Biochemist: What are the two sequences?

Structural biologist: The target is diaminopimelate epimerase from Jeotgalibacillus, possibly just one domain of it: MFEDFRFYFDIHQVVATETDAYTVYVKTRILDHEKKEYFEGIVRVDLNPVGIFPKPADIAKSVAPNDLRRKLGMEIKRYIKPQRRFLYELA

The starting binder is a nanobody, numbered sequentially rather than by an antibody scheme: QVQLQESGGGLVQAGGSLRLSCKASGIVGRFMGHTWYRQAPGKERELVALIFGGGITATVDSVKGRFTISRDNVQNTVYLEMNNLKPEDTAVYYCNALDWYTDTDYWGQGTQVTVSS

Biochemist: And the site?

Structural biologist: It spans the target's strand residues R6 to V14, helical residues E75, R78, Y79, P82, Q83, E89 and L90, and loop residues R85 and F86. All structures and binding outcomes here are computer predictions, based on how a model scores the interface, and none is measured.

Biochemist: What does I56N do in the binder's CDR2?

Structural biologist: Predicted binding is reduced. I56 rests against the target's H12 and L90, whereas the asparagine design has no reliable pose. A small polar amide probably makes a poor partner for leucine.

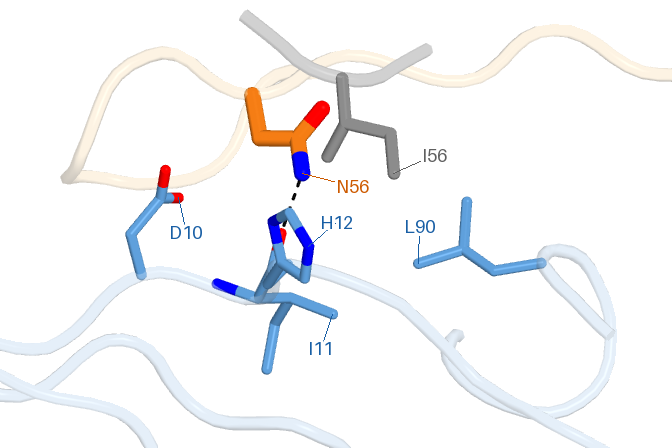
I56N near target H12 and L90, with the old side chain gray, the new one orange and target residues blue, as in every close-up. Each close-up shows one of several predicted models, with close polar atoms joined by dashes; only those that persist from model to model count as bonds in the text.

Biochemist: And W100Y, in CDR3?

Structural biologist: It is inferior by the score. W100 lies against the target's F9, R78 and Y79, and with tyrosine the model cannot place the binder confidently. The smaller ring may cover too little of that patch.

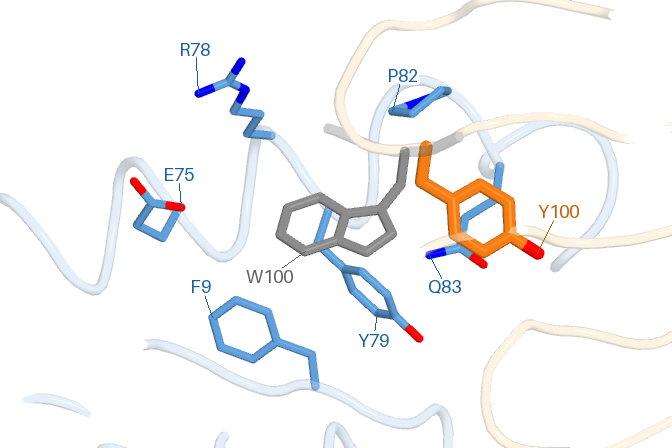
W100Y with target F9, R78 and Y79.

Biochemist: What about F52Q, in CDR2?

Structural biologist: The predicted effect is negative. F52 nestles among the target's I11, L87 and L90, and the swap leaves no dependable pose. In this parent sequence, glutamine apparently cannot replace that hydrophobic packing.

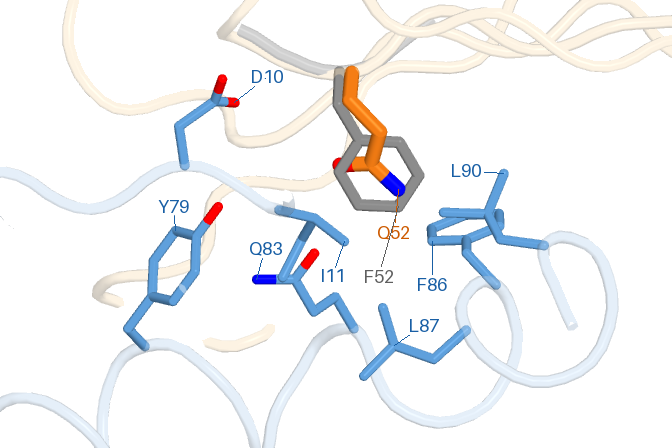
F52Q with target I11, L87 and L90.

Biochemist: How does I56F fare?

Structural biologist: Predicted binding is improved, so this becomes the parent sequence. Position 56 moves from the target's H12 and L90 to Q13 and V14, suggesting that the larger ring reaches farther along the strand. Elsewhere, binder T35 meets target F86, and binder Y37 touches and hydrogen-bonds to E89. That comes at the cost of the binder's F52 contact with L90, G54 bond to D10 and Y101 contact with R78.

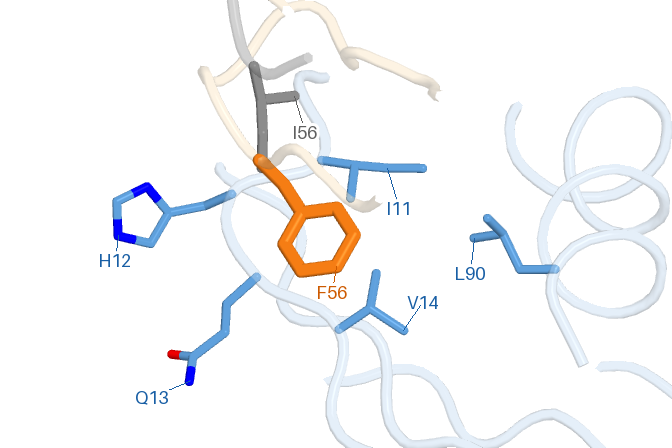
I56F with target H12, Q13, V14 and L90.

Biochemist: And F52Q with F56 in place?

Structural biologist: It is predicted to impair binding. The F52 ring now sits against the target's I11, Q83 and L87, and replacing it again leaves the pose uncertain.

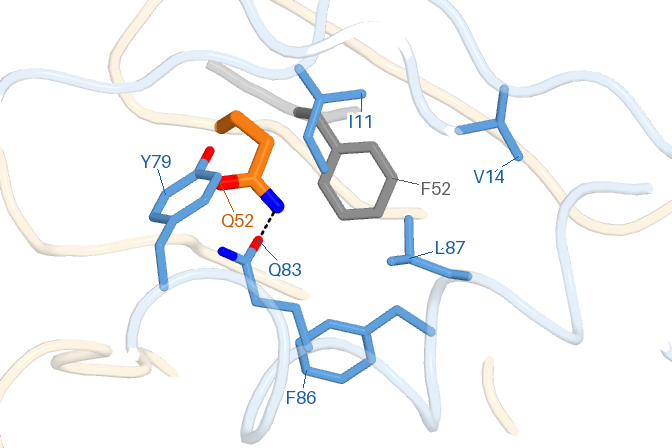
F52Q with target I11, Q83 and L87.

Biochemist: What happens with F56L?

Structural biologist: That design is inferior by the score. Leucine touches the target's I11 and L90 instead of Q13 and V14. The binder regains the F52 contact with L90 and the G54 bond to D10, but T35 and Y37 lose their partners. This resembles the isoleucine arrangement, so the aromatic ring seems to offer more than hydrophobicity alone.

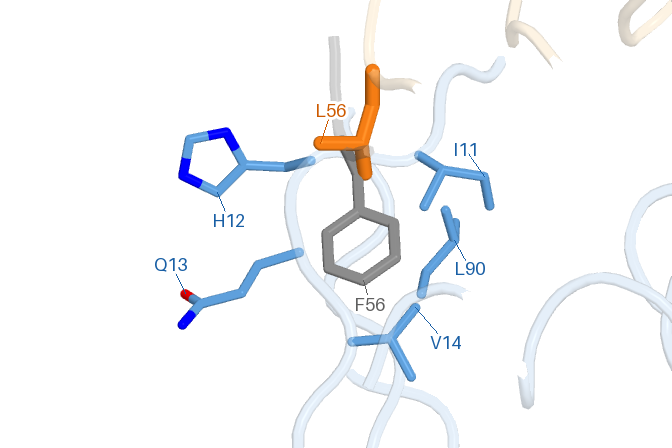
F56L with target I11, Q13, V14 and L90.

Biochemist: What about G54N, also in CDR2?

Structural biologist: Predicted binding is sharply reduced. G54 makes a backbone-to-backbone hydrogen bond with the target's I11, and the variant has no trustworthy pose. Glycine's flexibility and lack of a side chain may ease that close approach to the strand.

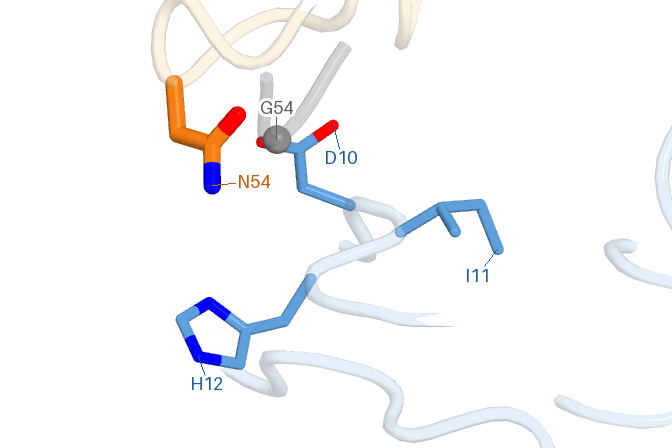
G54N with target D10, I11 and H12.

Biochemist: And D105Q, in CDR3?

Structural biologist: The predicted effect is strongly negative. D105 forms a salt bridge with the target's R85, and with neutral glutamine no convincing pose emerges. The charge pairing probably helps anchor this loop.

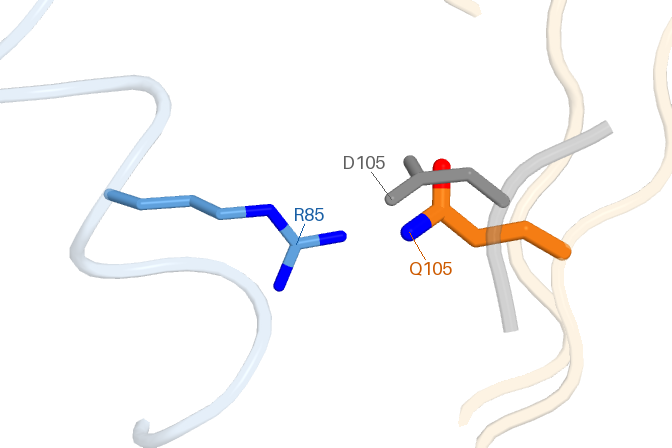
D105Q with target R85.

Biochemist: How does G54E compare with the parent sequence?

Structural biologist: It is far inferior by the score, with no reliable pose. Glutamate adds bulk where glycine bonds to the target's I11 backbone, and its charge may also be unwelcome near target D10.

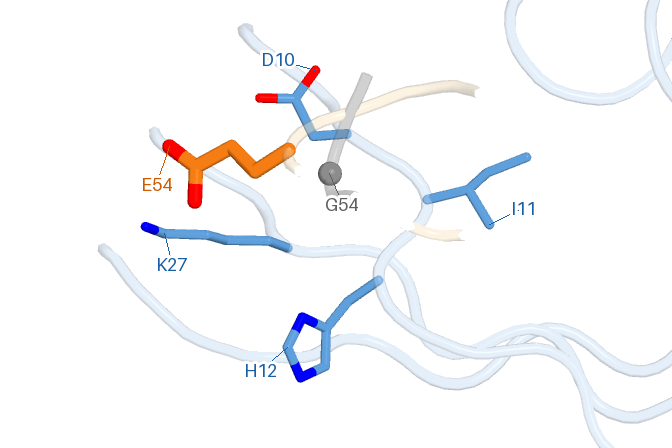
G54E laid onto the parent sequence's pose, with target D10, I11, H12 and K27.

Biochemist: What does F52Y do?

Structural biologist: It is predicted to impair binding severely, and the placement becomes uncertain. Tyrosine adds only a hydroxyl to the ring lying against the target's I11, Q83 and L87, but that group may lack room or a suitably placed partner.

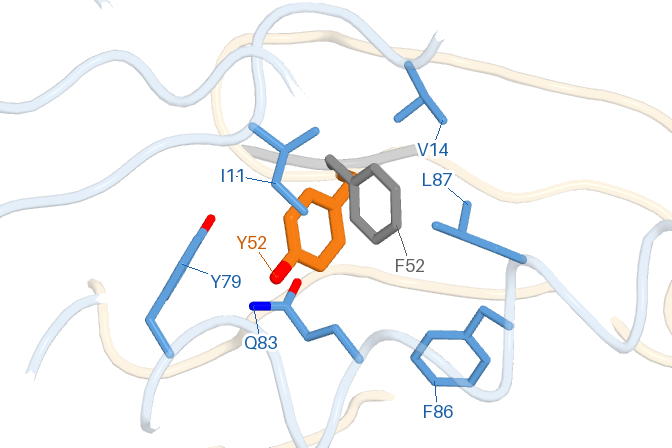
F52Y laid onto the parent sequence's pose, with target I11, Q83 and L87.

Biochemist: And A58L/N96Q, in CDR2 and CDR3?

Structural biologist: Predicted binding is reduced. Position 58 touches the target's L90 before and after, while position 96 only grazes R85 and F86 either way. Binder Y101 regains R78, but T35, Y37 and F52 lose packing against the target's F86, E89 and L87, respectively. The extra bulk may shift the binder, though neither swap can be blamed alone.

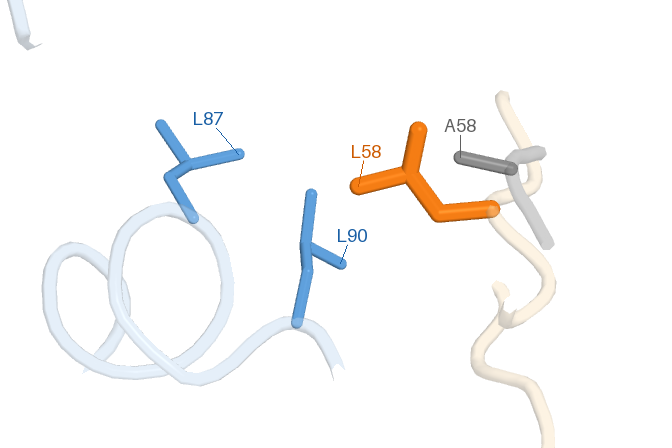
The A58L swap with target L87 and L90.

Biochemist: What about G33P, in CDR1?

Structural biologist: The predicted effect is positive, and the swap joins the parent sequence. Glycine has no consistent target contact, whereas proline sits against Q83 and F86. Its compact ring plausibly fills a gap and stiffens the loop. Binder F31, F56 and Y101 also pick up the target's D10, H12 and R78, respectively, although the G54 bond to I11 and the W100 contact with F9 drop out.

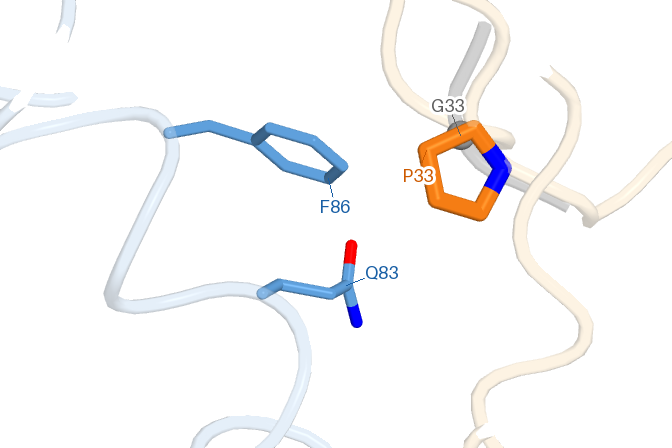
G33P with target Q83 and F86.

Biochemist: How does F31D/Y101R fare, in CDR1 and CDR3?

Structural biologist: It is superior by the score, so both swaps carry forward. F31 lies against the target's D10, while D31 only brushes F9, D10 and Y79. Likewise, Y101 rests on R78, while R101 just skims F7 and R78. Binder F56 also loses H12, and A58 loses L90. These contacts don't explain the gain, and neither swap can be credited separately.

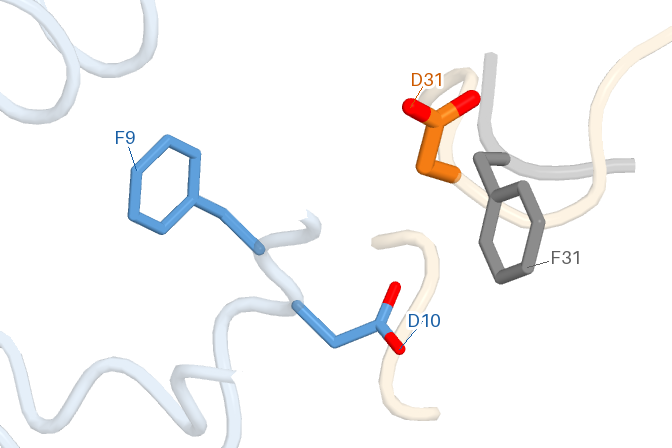
The F31D swap with target F9 and D10.

Biochemist: And P33N/R101Q?

Structural biologist: Predicted binding is greatly reduced, and the model settles on no clear pose. The swaps remove the proline against the target's Q83 and F86 and the arginine lightly touching F7 and R78. Losing the proline's packing is a plausible cause, but the two effects cannot be separated.

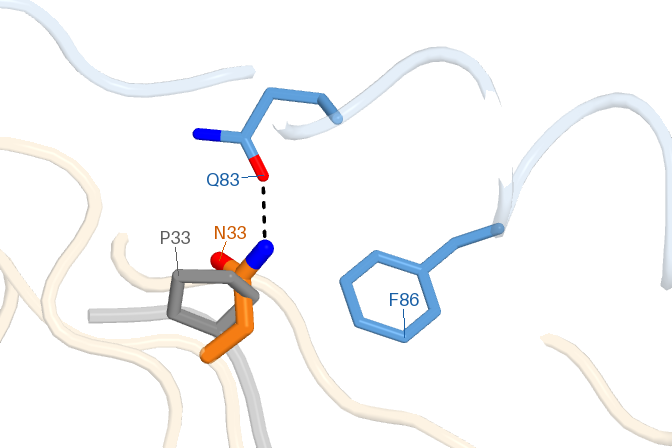
The P33N swap with target Q83 and F86.

Biochemist: What happens with F52L/D103N, in CDR2 and CDR3?

Structural biologist: The pair is predicted to impair binding. F52 reaches the target's I11, V14, Q83 and L87, but leucine keeps only I11. Position 103 stays against P82 despite losing its charge. Binder A58 regains L90, while P33 loses F86. Thinner packing at 52 may be responsible, though D103N could contribute.

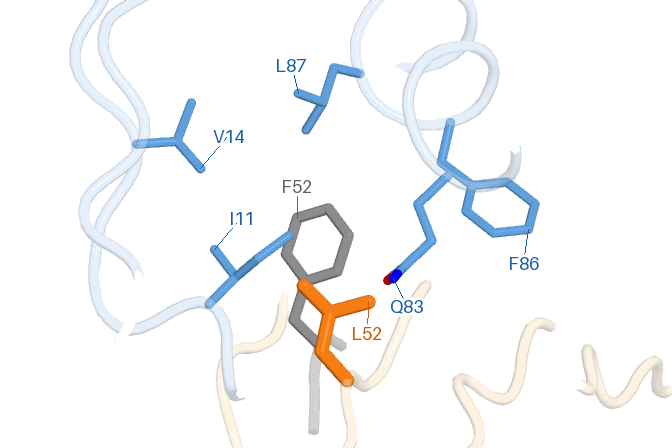
The F52L swap with target I11, V14, Q83 and L87.

Biochemist: What does G54N do in the current parent sequence?

Structural biologist: The predicted effect is negative. Glycine here has its backbone bond to the target's I11. Asparagine touches D10, bonds to it through its own backbone, and hydrogen-bonds to the I11 backbone. Binder F52 gains L90, and R101 bonds to the F7 backbone while nearing the like-charged R6. However, binder P33 loses F86, L47 loses L90, and Y37 loses its bond to E89. Accommodating a side chain seems to cost more elsewhere than it earns locally.

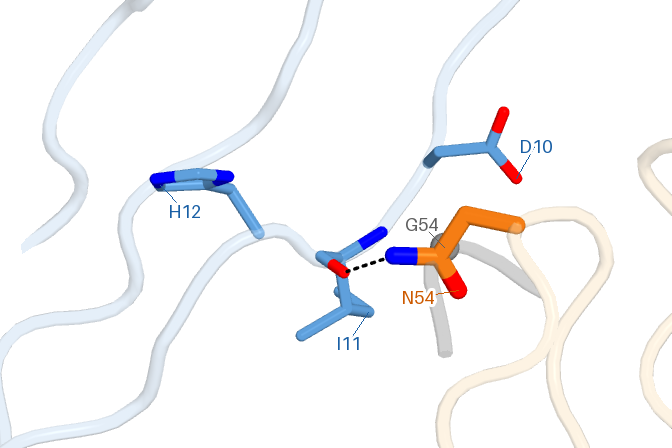
G54N with target D10, I11 and H12.

Biochemist: And F52Q in this background?

Structural biologist: Predicted binding is greatly improved, making this the parent sequence. In place of the ring's contacts with the target's I11, V14, Q83 and L87, glutamine lies against I11 and L90 and hydrogen-bonds to Y79 and Q83. Binder L50 gains E89, F56 gains I11, and the G54 backbone bonds to D10. Meanwhile, binder L47 leaves E89 and L90, and Y37 loses its bond to E89.

The same swap lowers the score before G33P and F31D/Y101R are present. Some combination of those presumably positions the amide to reach its partners, a reminder that a swap's value depends on its background.

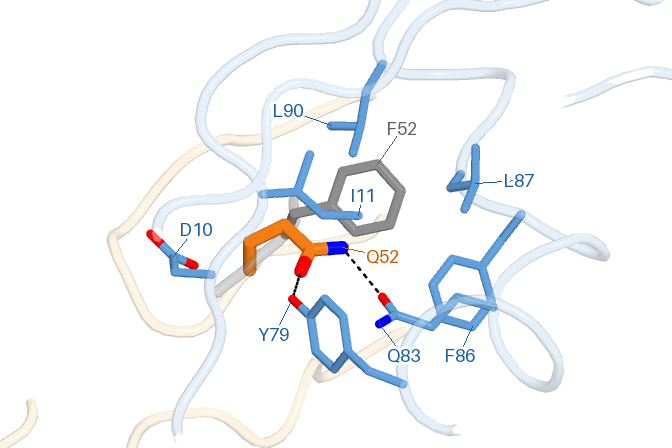
F52Q with target I11, Y79, Q83 and L90.

Biochemist: What about P33L?

Structural biologist: It is far inferior by the score. Leucine keeps the target's Q83 but loses F86, while binder L50, Q52 and F56 lose E89, L90 and H12, respectively. Proline's shape and rigidity seem to support the neighbouring CDR2 contacts in a way leucine cannot.

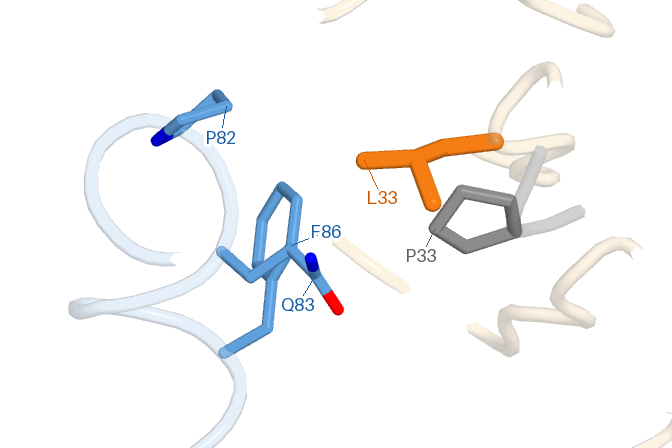
P33L with target P82, Q83 and F86.

Biochemist: Which design comes out best overall?

Structural biologist: The one carrying F31D/G33P/F52Q/I56F/Y101R. Its predicted binding is greatly improved over the start, and its interface is modelled with confidence: QVQLQESGGGLVQAGGSLRLSCKASGIVGRDMPHTWYRQAPGKERELVALIQGGGFTATVDSVKGRFTISRDNVQNTVYLEMNNLKPEDTAVYYCNALDWRTDTDYWGQGTQVTVSS

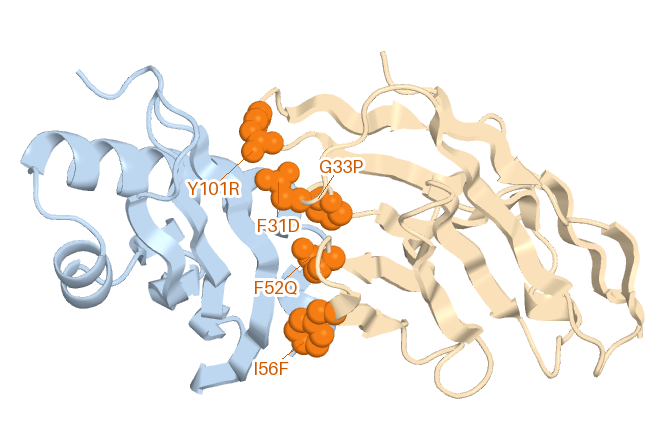
The whole final complex, with the target pale blue, the binder pale orange and side chains that differ from the start as orange spheres.

Biochemist: So what does this target want from a binder?

Structural biologist: The predictions favor packing around the target's F86 and L90. Binder P33, T35, L47, L50 and L98 surround F86, while L50, Q52, F56 and A58 meet L90. Along the strand, they favor an aromatic ring at binder 56, against I11, H12 and Q13, and glycine at 54, whose backbone joins that of G53 in bonding to D10. In CDR3, they favor tryptophan at 100 against F9, R78 and Y79, and a negative charge at 105 opposite R85.

Position 33 does best with proline. Position 52 prefers glutamine, bonding to the target's Y79 and Q83, once P33, D31 and R101 are present, and otherwise phenylalanine. The separate value of D31 and R101 is unresolved, and R101 bonds to the target's F7 backbone despite lying close to the like-charged R6.

The predictions argue against asparagine or glutamate at 54, tyrosine at 52 or 100, leucine at 33, smaller side chains at 56, and removing the charge at 105.